Substitutions in a minibinder against Lon protease

Target sequence: MSVVTTARLPLFPLNTVLFPGLVLPLNVFEERYRAMMRELLKSDEDEPRRFVVVAIRDGRETAVTGTGMPDPVASAPPAERAPAEGFGPDPIQTFHRVGCIADAATIHERPDGSFEVLATGTTRVRLLSIDASGPYLSAEVEEVTEEPPAEDEADEAGALAEGVLRAFRAYQKRLAGATERSLATGSELPDDPSVVSYLVAAATVLDVPTKQRLLQAPDTATRLREELTLLRRETAVIRHLPSLPAPDLTRAPTHPN

Starting binder sequence: GGLTVKEYLEALLKIMKRNKMDPDSAYFVVIQIIDNFVFPIVEDEEEFKRLEEFMKEILENKKGSKEELYEEIKKFAESL

The predicted pose of the binder on its target:
Amino acid sequence: MSVVTTARLPLFPLNTVLFPGLVLPLNVFEERYRAMMRELLKSDEDEPRRFVVVAIRDGRETAVTGTGMPDPVASAPPAERAPAEGFGPDPIQTFHRVGCIADAATIHERPDGSFEVLATGTTRVRLLSIDASGPYLSAEVEEVTEEPPAEDEADEAGALAEGVLRAFRAYQKRLAGATERSLATGSELPDDPSVVSYLVAAATVLDVPTKQRLLQAPDTATRLREELTLLRRETAVIRHLPSLPAPDLTRAPTHPN
Amino acid sequence: GGLTVKEYLEALLKIMKRNKMDPDSAYFVVIQIIDNFVFPIVEDEEEFKRLEEFMKEILENKKGSKEELYEEIKKFAESL
């Protein structure tokens, strides 16, 4: 019987899905999450500063989009949002059970006491339990392992990744053709099927439940198959409704100082 | 306000240093940070062109090691 690796980490519920390999920018205003950031800052800069991101089941917000990257996510709640309190005695039923570990590369405190955080998704995890006894939620988690495909260069996943990348490039070109900012670099996308699968999941305009289903996919080929279907559907929608605006790209404002 | 171009590049270096990455993943993280966070805040035309040239060079040099990519980014950040 293999050893099951579990860890206890701070829990950061969001109205978006974090994927492995993807960058997560955060603006942290709420006191409980500021307390979390102060605790993470106690670790040596050379050591990982980790927390777990989970999507909230009742989230209505559309996942942000871009060239594979989410826009910064503000921690300040909407007026009606109280994820730590409104969830009752069993918060785990409020969150999706599969999330992603984030490693905070920078945690910068602003003069007003808020934090600007830049983190990267690393490993998928499953929530085992939630602890609400401290100043912020903590969770016991275990890593979600994928069954490896047939070894070297699983042919199915590789072929799917190539098809998905072609569909994704076509999808992005139609979005860019409707917006001002074309891709500055544009040309090289990853070759690794697993990396492609997470990139496309993050960068396609999809609602949170759909992104969560992609995160939870049992293996790379399954995720890629669903993504190909979704990309064909999303591209068809854009073609039939050319007057629809491009997805909201609410990344950094372009205001000069 | 927000982070400067140099500060974003330094964050990128931390991400690359602290995480296990194959070269493909490392190049993807570099593209993510620069394309989505750095380019949008560059207002100076000459700096924008330098950044474009830098990105072209690292993408054309194909997949070098993560260590080689790290040093190229560090050198570029120090030139700012």

The site combined strands, acidic loops and a helix. The 80-residue binder laid its first helix near target Asp103, Ala105 and Leu118, and its second across target Leu22, Val23, Val195 and Leu199, beside the loop from Glu188 to Asp192. Every structure and binding effect here came from computation, with no experiment behind it.

Substituted residues always belong to the binder, and their contact partners to the target. Each variant was built on and compared with the reference, the best design so far.

The first variant was Tyr27Trp/Phe28Leu. Tyr27 had no lasting contact, while Phe28 lay against target Leu22, Val195 and Leu199. The pair was predicted to improve binding greatly and became the reference. Trp27 hydrogen-bonded to the Glu188 backbone, and Leu28 kept Val195 and Leu199. The indole may have anchored the loop while leucine fitted the hydrophobic patch more easily, though neither was tried alone.

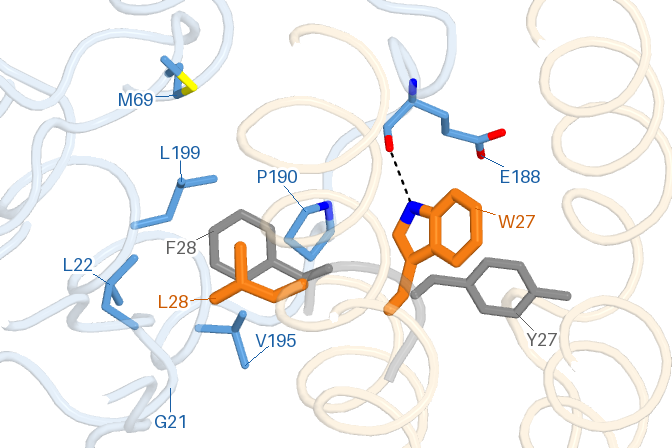
Phe28Leu and Tyr27Trp near target Leu22, Glu188, Val195 and Leu199, with old side chains gray, new ones orange and target residues blue. In every panel, a dashed line is a polar contact in that particular model; the description keeps to bonds found in a majority of the models.

In Leu3Ile/Phe37Leu, the old Leu3 only grazed the target, whereas Phe37 covered Val23, Pro25 and Leu118. This variant was expected to reduce affinity. Ile3 reached target Glu116, but Leu37 hardly met the ring's former partners, suggesting that it was too small for that surface.

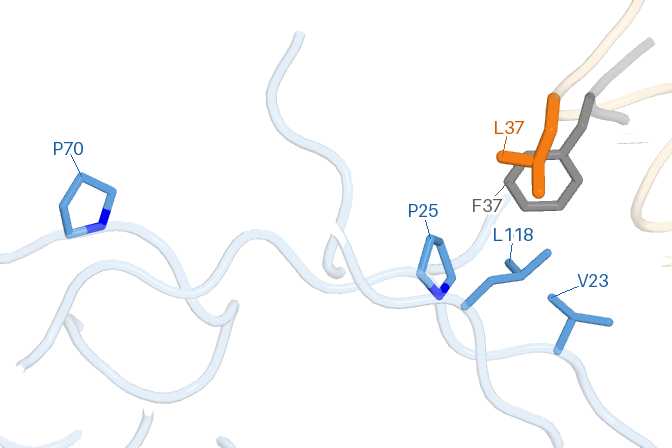
Phe37Leu beside target Val23, Pro25 and Leu118.

Lys14Arg/Asn19Val/Asp24Ser replaced a salt bridge to target Glu45, a hydrogen bond to Asp103, and hydrogen bonds to the backbone of Asp191 and Asp192, respectively. Predicted binding stayed about the same. Arg14 kept the bridge and bonded to the Ala105 backbone, Val19 rested against Asp103 and Thr122, and Ser24 made little contact. Removing a negative charge beside Asp191 may have offset the lost bonds.

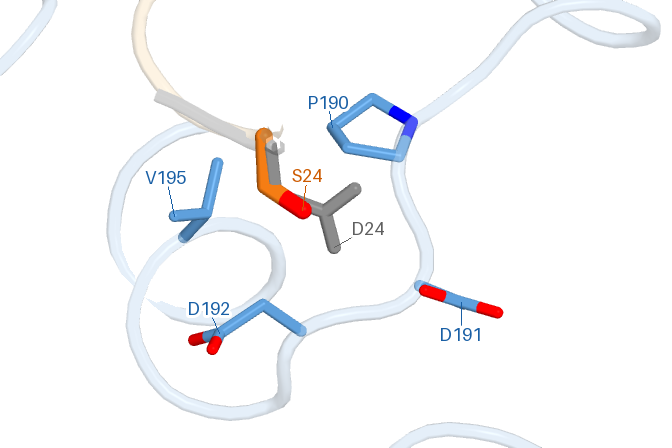
Asp24Ser beside target Pro190, Asp191 and Asp192.

Next came Glu7Ser/Asn19Asp/Ser25Pro. Glu7 and Ser25 had brushed target His108 and Val195, and Asn19 bonded to Asp103. By the model, this variant was far less likely to bind. The binder moved, Pro25 met Gly21 and Val195, and neither Ser7 nor Asp19 held a contact. An aspartate facing Asp103 was probably repelled, and proline may also have disturbed the second helix.

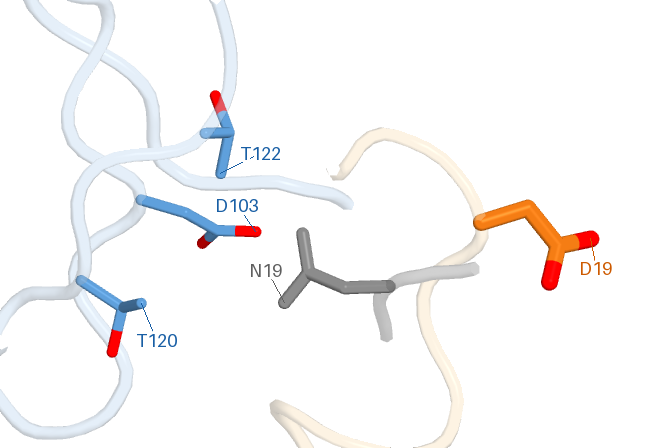
Asn19Asp near target Asp103, Thr120 and Thr122.

Trp27Phe/Leu28Phe changed the residue bonded to the target's Glu188 backbone and the one touching Val195 and Leu199. It was predicted to bind much more weakly. Phe27 leaned on Glu188 but had no side-chain donor to bond with it. Phe28 touched Leu22 and Pro190 as well as the old partners, so extra contact did not ensure a better fit. Together with the first variant, this supported the Trp27 and Leu28 pairing without separating their roles.

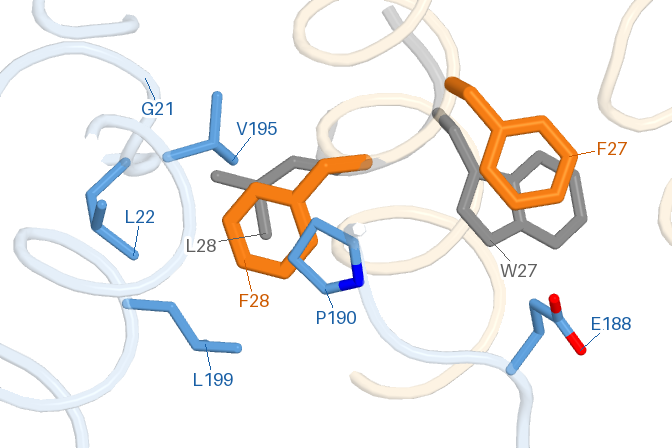
Leu28Phe and Trp27Phe near target Leu22, Glu188, Val195 and Leu199.

Arg18Asn/Asp35Ser/Phe39Leu followed. Arg18 formed a salt bridge with target Asp103 and bonded to the Glu45 and Ala104 backbones, while Asp35 skimmed the stretch around Ala184 and Phe39 touched Thr185. A large drop in affinity was expected. The binder shifted, Asn18 scarcely reached Asp103, Ser35 remained marginal and Leu39 lost contact. The likeliest cost was losing arginine's reach and charge in an acidic region.

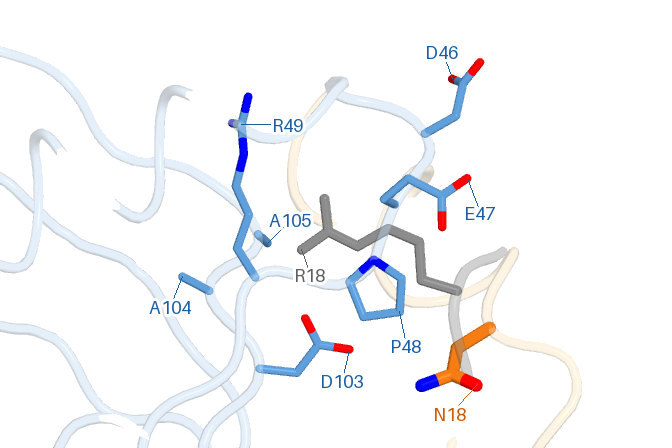
Arg18Asn near target Glu47, Asp103 and Ala104.

With Asp24Ile/Asp35Val, hydrophobic side chains replaced Asp24, bonded to the target's Asp191 and Asp192 backbone, and the lightly engaged Asp35. The change was predicted to impair binding severely. Ile24 touched Pro190 and Asp192 without hydrogen bonds, Val35 only grazed Leu183, and binder Asn19 and Trp27 lost their bonds too. Since serine had been tolerated at 24, nonpolar bulk against a polar loop seemed a better explanation than lost bonds alone.

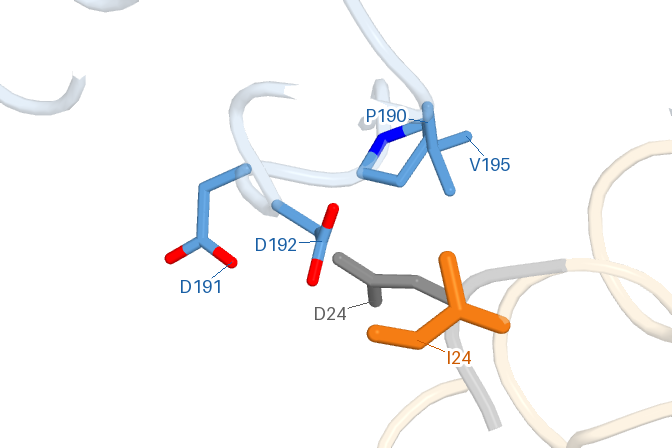
Asp24Ile beside target Pro190, Asp191 and Asp192.

Leu3Ile/Asp24Gln revisited the loosely placed Leu3 and the loop-bound Asp24, whose charge sat close to target Asp191. This variant was expected to enhance affinity and became the reference. Ile3 settled against Thr106 and His108. Gln24 kept the backbone bonds, added one to the Asp191 side chain and reached Val195, although binder Trp27 lost its bond to Glu188. A neutral amide plausibly preserved hydrogen bonding while relieving repulsion, but Ile3 may have contributed.

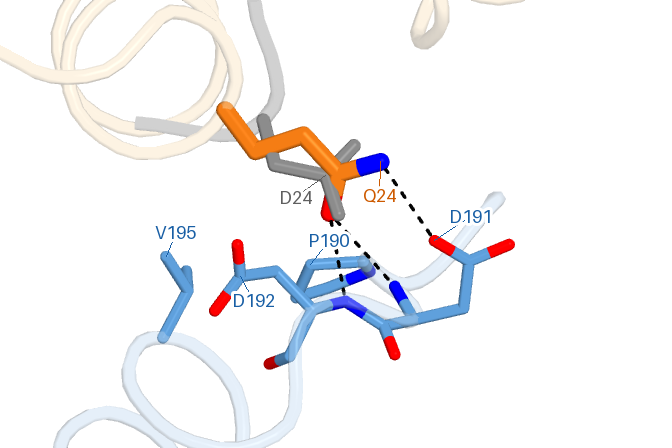
Asp24Gln beside target Pro190, Asp191, Asp192 and Val195.

Ala11Gly/Lys14Arg/Phe37Leu altered contacts with target Ala105, with Glu45, and with Pro25 and Leu118, respectively. Weaker binding was predicted. Arg14 bonded to Thr106 and the Ala105 backbone, but Gly11 and Leu37 made only faint contact. Both variants containing Leu37 had thus fallen behind, pointing to a need for the larger ring, though glycine could also have loosened the first helix.

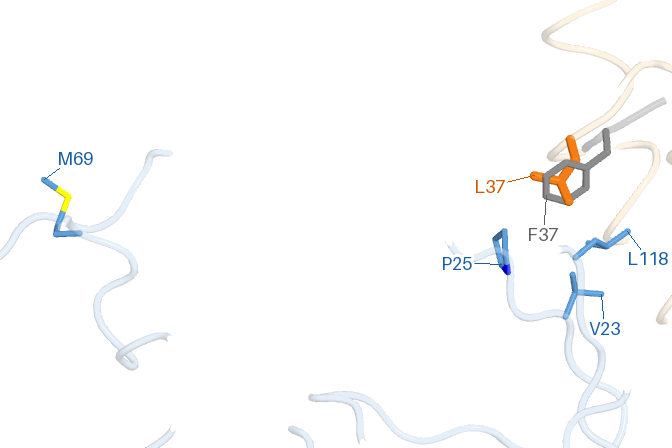
Phe37Leu near target Val23, Pro25 and Leu118.

In Tyr8Trp/Asn36Asp/Leu59Gln, the old Tyr8 lay against target Leu118 and Leu59 against Glu188, while Asn36 had no regular partner. The model made binding much less likely. Trp8 kept Leu118, Asp36 stayed free and Gln59 bonded to the Glu188 backbone, but binder Ile3 and Ala11 lost their strand contacts. The larger ring may have displaced the first helix, or glutamine may have packed less well than leucine.

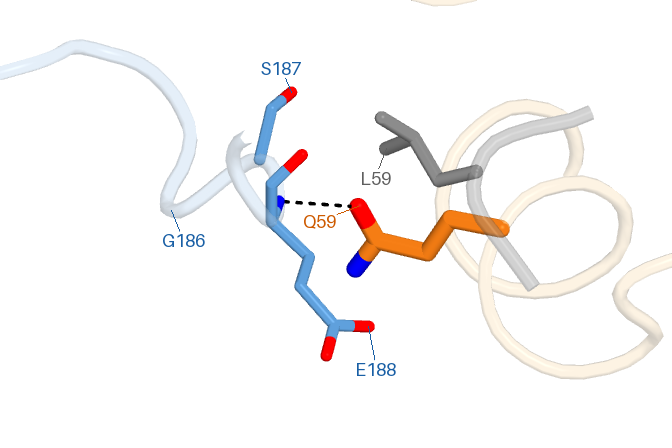
Leu59Gln beside target Gly186, Ser187 and Glu188.

Gln24His/Lys62Leu changed two residues gripping the same target loop. Gln24 bonded to Asp191 and Asp192, and Lys62 formed salt bridges with Glu188 and Asp191 and bonded to the Leu189 backbone. Affinity was expected to fall sharply. The binder repositioned, leaving His24 against only Asp192 and Leu62 without a partner. Losing both the amide's bonds and the complementary charge probably released the loop.

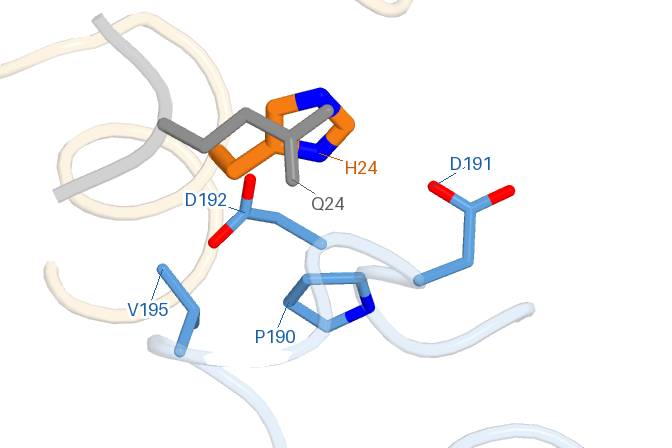
Gln24His beside target Pro190, Asp191 and Asp192.

Leu28Val/Ile33Leu/Leu59Pro involved side chains resting on target Leu199, on Val23 and Leu118, and on Glu188, respectively. Much weaker binding was predicted. In an altered placement, Val28 touched Pro190 instead, Leu33 kept only Val23 and Pro59 lost contact. Valine may have been too short, and proline could have distorted the third helix.

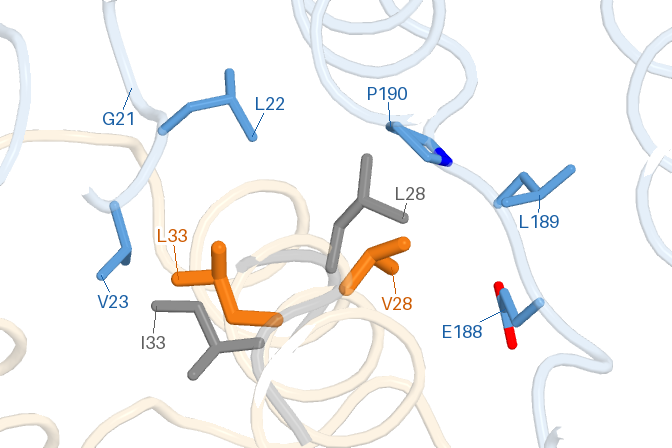
Leu28Val and Ile33Leu near target Leu22, Val23 and Pro190, with the old binder laid onto the new pose.

Lys14Ala/Asn36Asp removed the lysine paired with target Glu45 and changed the unengaged Asn36. Expected affinity was essentially unchanged. Ala14 hardly reached Glu45, Asp36 touched Thr250, and binder Lys17 formed a salt bridge with target Asp46. The bridge from position 14 seemed dispensable or replaceable, and Asp36 looked an unlikely cause of the earlier loss.

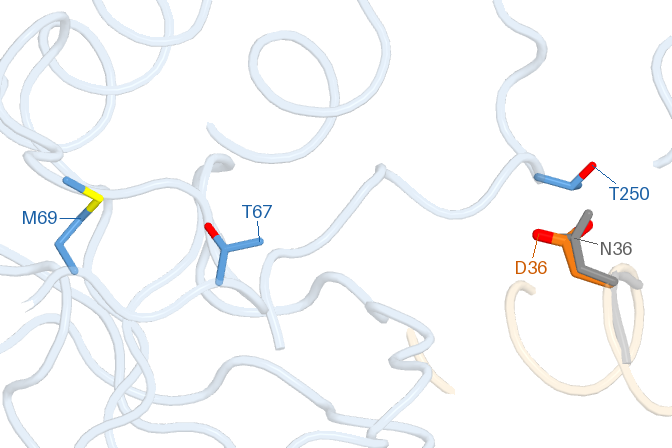
Asn36Asp near target Thr67, Met69 and Thr250.

In Asn19Thr/Gln32Asp, the old Asn19 bonded to target Asp103, and Gln32 bonded to the Gly21 and Val23 backbones while lying against Leu22 and Val23. The pair was predicted to impair binding strongly. The binder shifted, and although Thr19 retained its bond, Asp32 held only Val23. A shorter, charged side chain lacking an amide donor probably suited this strand poorly.

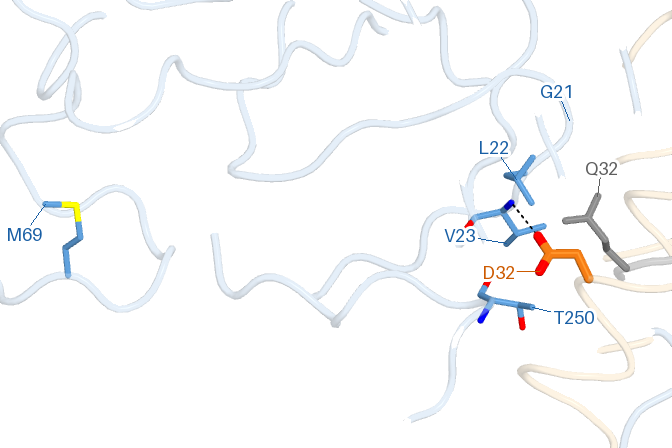
Gln32Asp beside target Gly21, Leu22 and Val23.

Lys14Arg/Met21Phe/Glu72Arg changed the partner of target Glu45 and two residues without stable target contacts. It was predicted to bind more tightly and became the reference. Arg14 kept the salt bridge and added packing against Glu45, Phe21 reached Thr122, and Arg72 remained out of contact. The new aromatic contact or a more positive charge near this acidic target might have helped. Arg14 had appeared before without an overall gain, so it could not be credited alone.

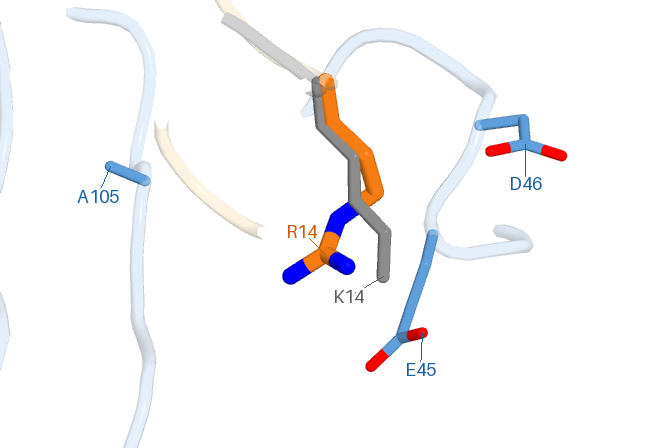
Lys14Arg near target Glu45, Asp46 and Ala105.

Gln24Met/Gln32Glu replaced the amides bonded to the target's Asp191 and Asp192 and to its Gly21 and Val23 backbones. By the model, binding became far less likely. The binder moved, Met24 turned to Gly21 and Val195, and Glu32 merely touched Val23, with neither making hydrogen bonds. Glutamate matched glutamine's length, suggesting that position 32 needed the neutral amide, though the change at 24 confounded this.

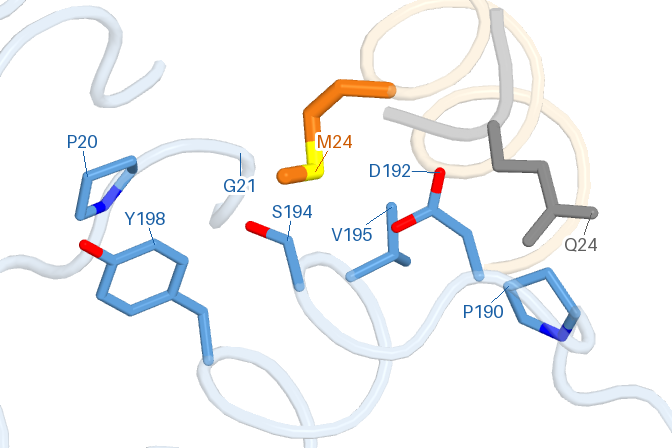
Gln24Met near target Gly21, Asp192 and Val195.

In Gly2Ser/Leu28Met, the old Gly2 grazed target His108 and Leu28 touched Leu199. No clear change in binding was predicted. Ser2 stayed peripheral, while Met28 reached Gly21, Val195 and Leu199. A flexible aliphatic chain apparently served about as well as leucine.

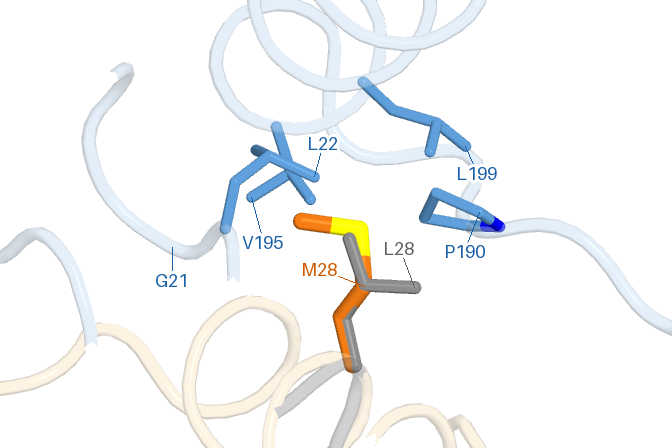
Leu28Met near target Gly21, Val195 and Leu199.

Asn19Glu/Val29Arg/Leu59Tyr changed the residues contacting target Asp103, Gly21 and Thr120, and Glu188, respectively. This was expected to reduce affinity substantially. Glu19 gained a salt bridge with Arg50 but sat near the like charge of Asp103. Arg29 bonded to Thr120 and the Gly121 backbone, Tyr59 scarcely met Glu188, and binder Arg18 lost its backbone bonds to Glu47 and Ala104. Repulsion and disruption around Arg18 may have outweighed the new bonds.

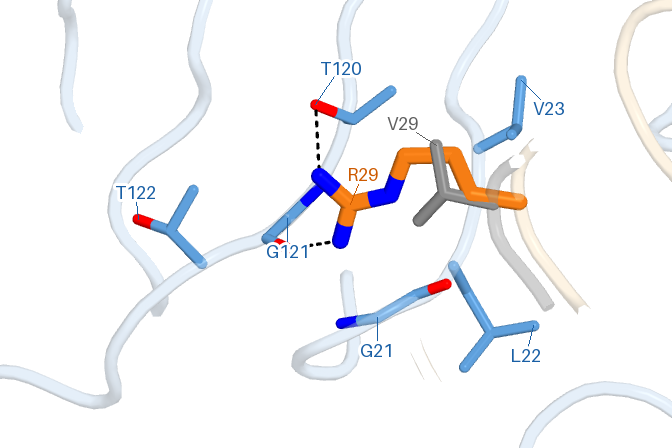
Val29Arg near target Gly21, Thr120 and Gly121.

The best design overall carried Leu3Ile/Lys14Arg/Met21Phe/Asp24Gln/Tyr27Trp/Phe28Leu/Glu72Arg. It was predicted to bind far more tightly than the start, with a confidently modelled interface.

Final binder sequence: GGITVKEYLEALLRIMKRNKFDPQSAWLVVIQIIDNFVFPIVEDEEEFKRLEEFMKEILENKKGSKEELYERIKKFAESL

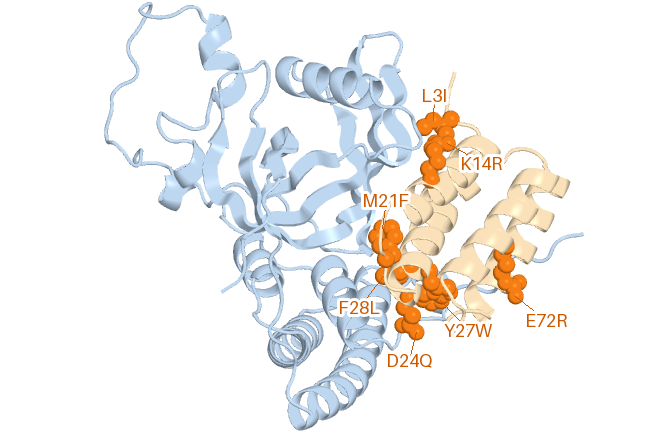
The final complex, with the target pale blue, the binder pale orange and side chains that differ from the start as orange spheres.

For this target, the predictions favored hydrophobic contacts flanked by polar anchors, although every inference rested on combined substitutions. On the binder's second helix, they favored Trp27 along target Glu188 to Pro190, leucine or methionine at 28 toward Leu199, Gln32 against the Gly21 and Val23 backbones, and an aromatic ring at 37 over Pro25 and Leu118. Binder Ile3, Tyr8, Ala11, Phe21, Val29 and Ile33 supplied further packing against the strands.

Around the target's acidic residues, the predictions favored positive charges and neutral donors on the binder: Arg18 and Asn19 at Asp103, Gln24 at Asp191, and Lys62 at Glu188, with Leu59 alongside. Binder position 14 was more forgiving. The predictions disfavored variants with acids at binder positions 19 or 32, isoleucine, methionine or histidine at 24, smaller side chains at 18 or 37, or proline within a helix.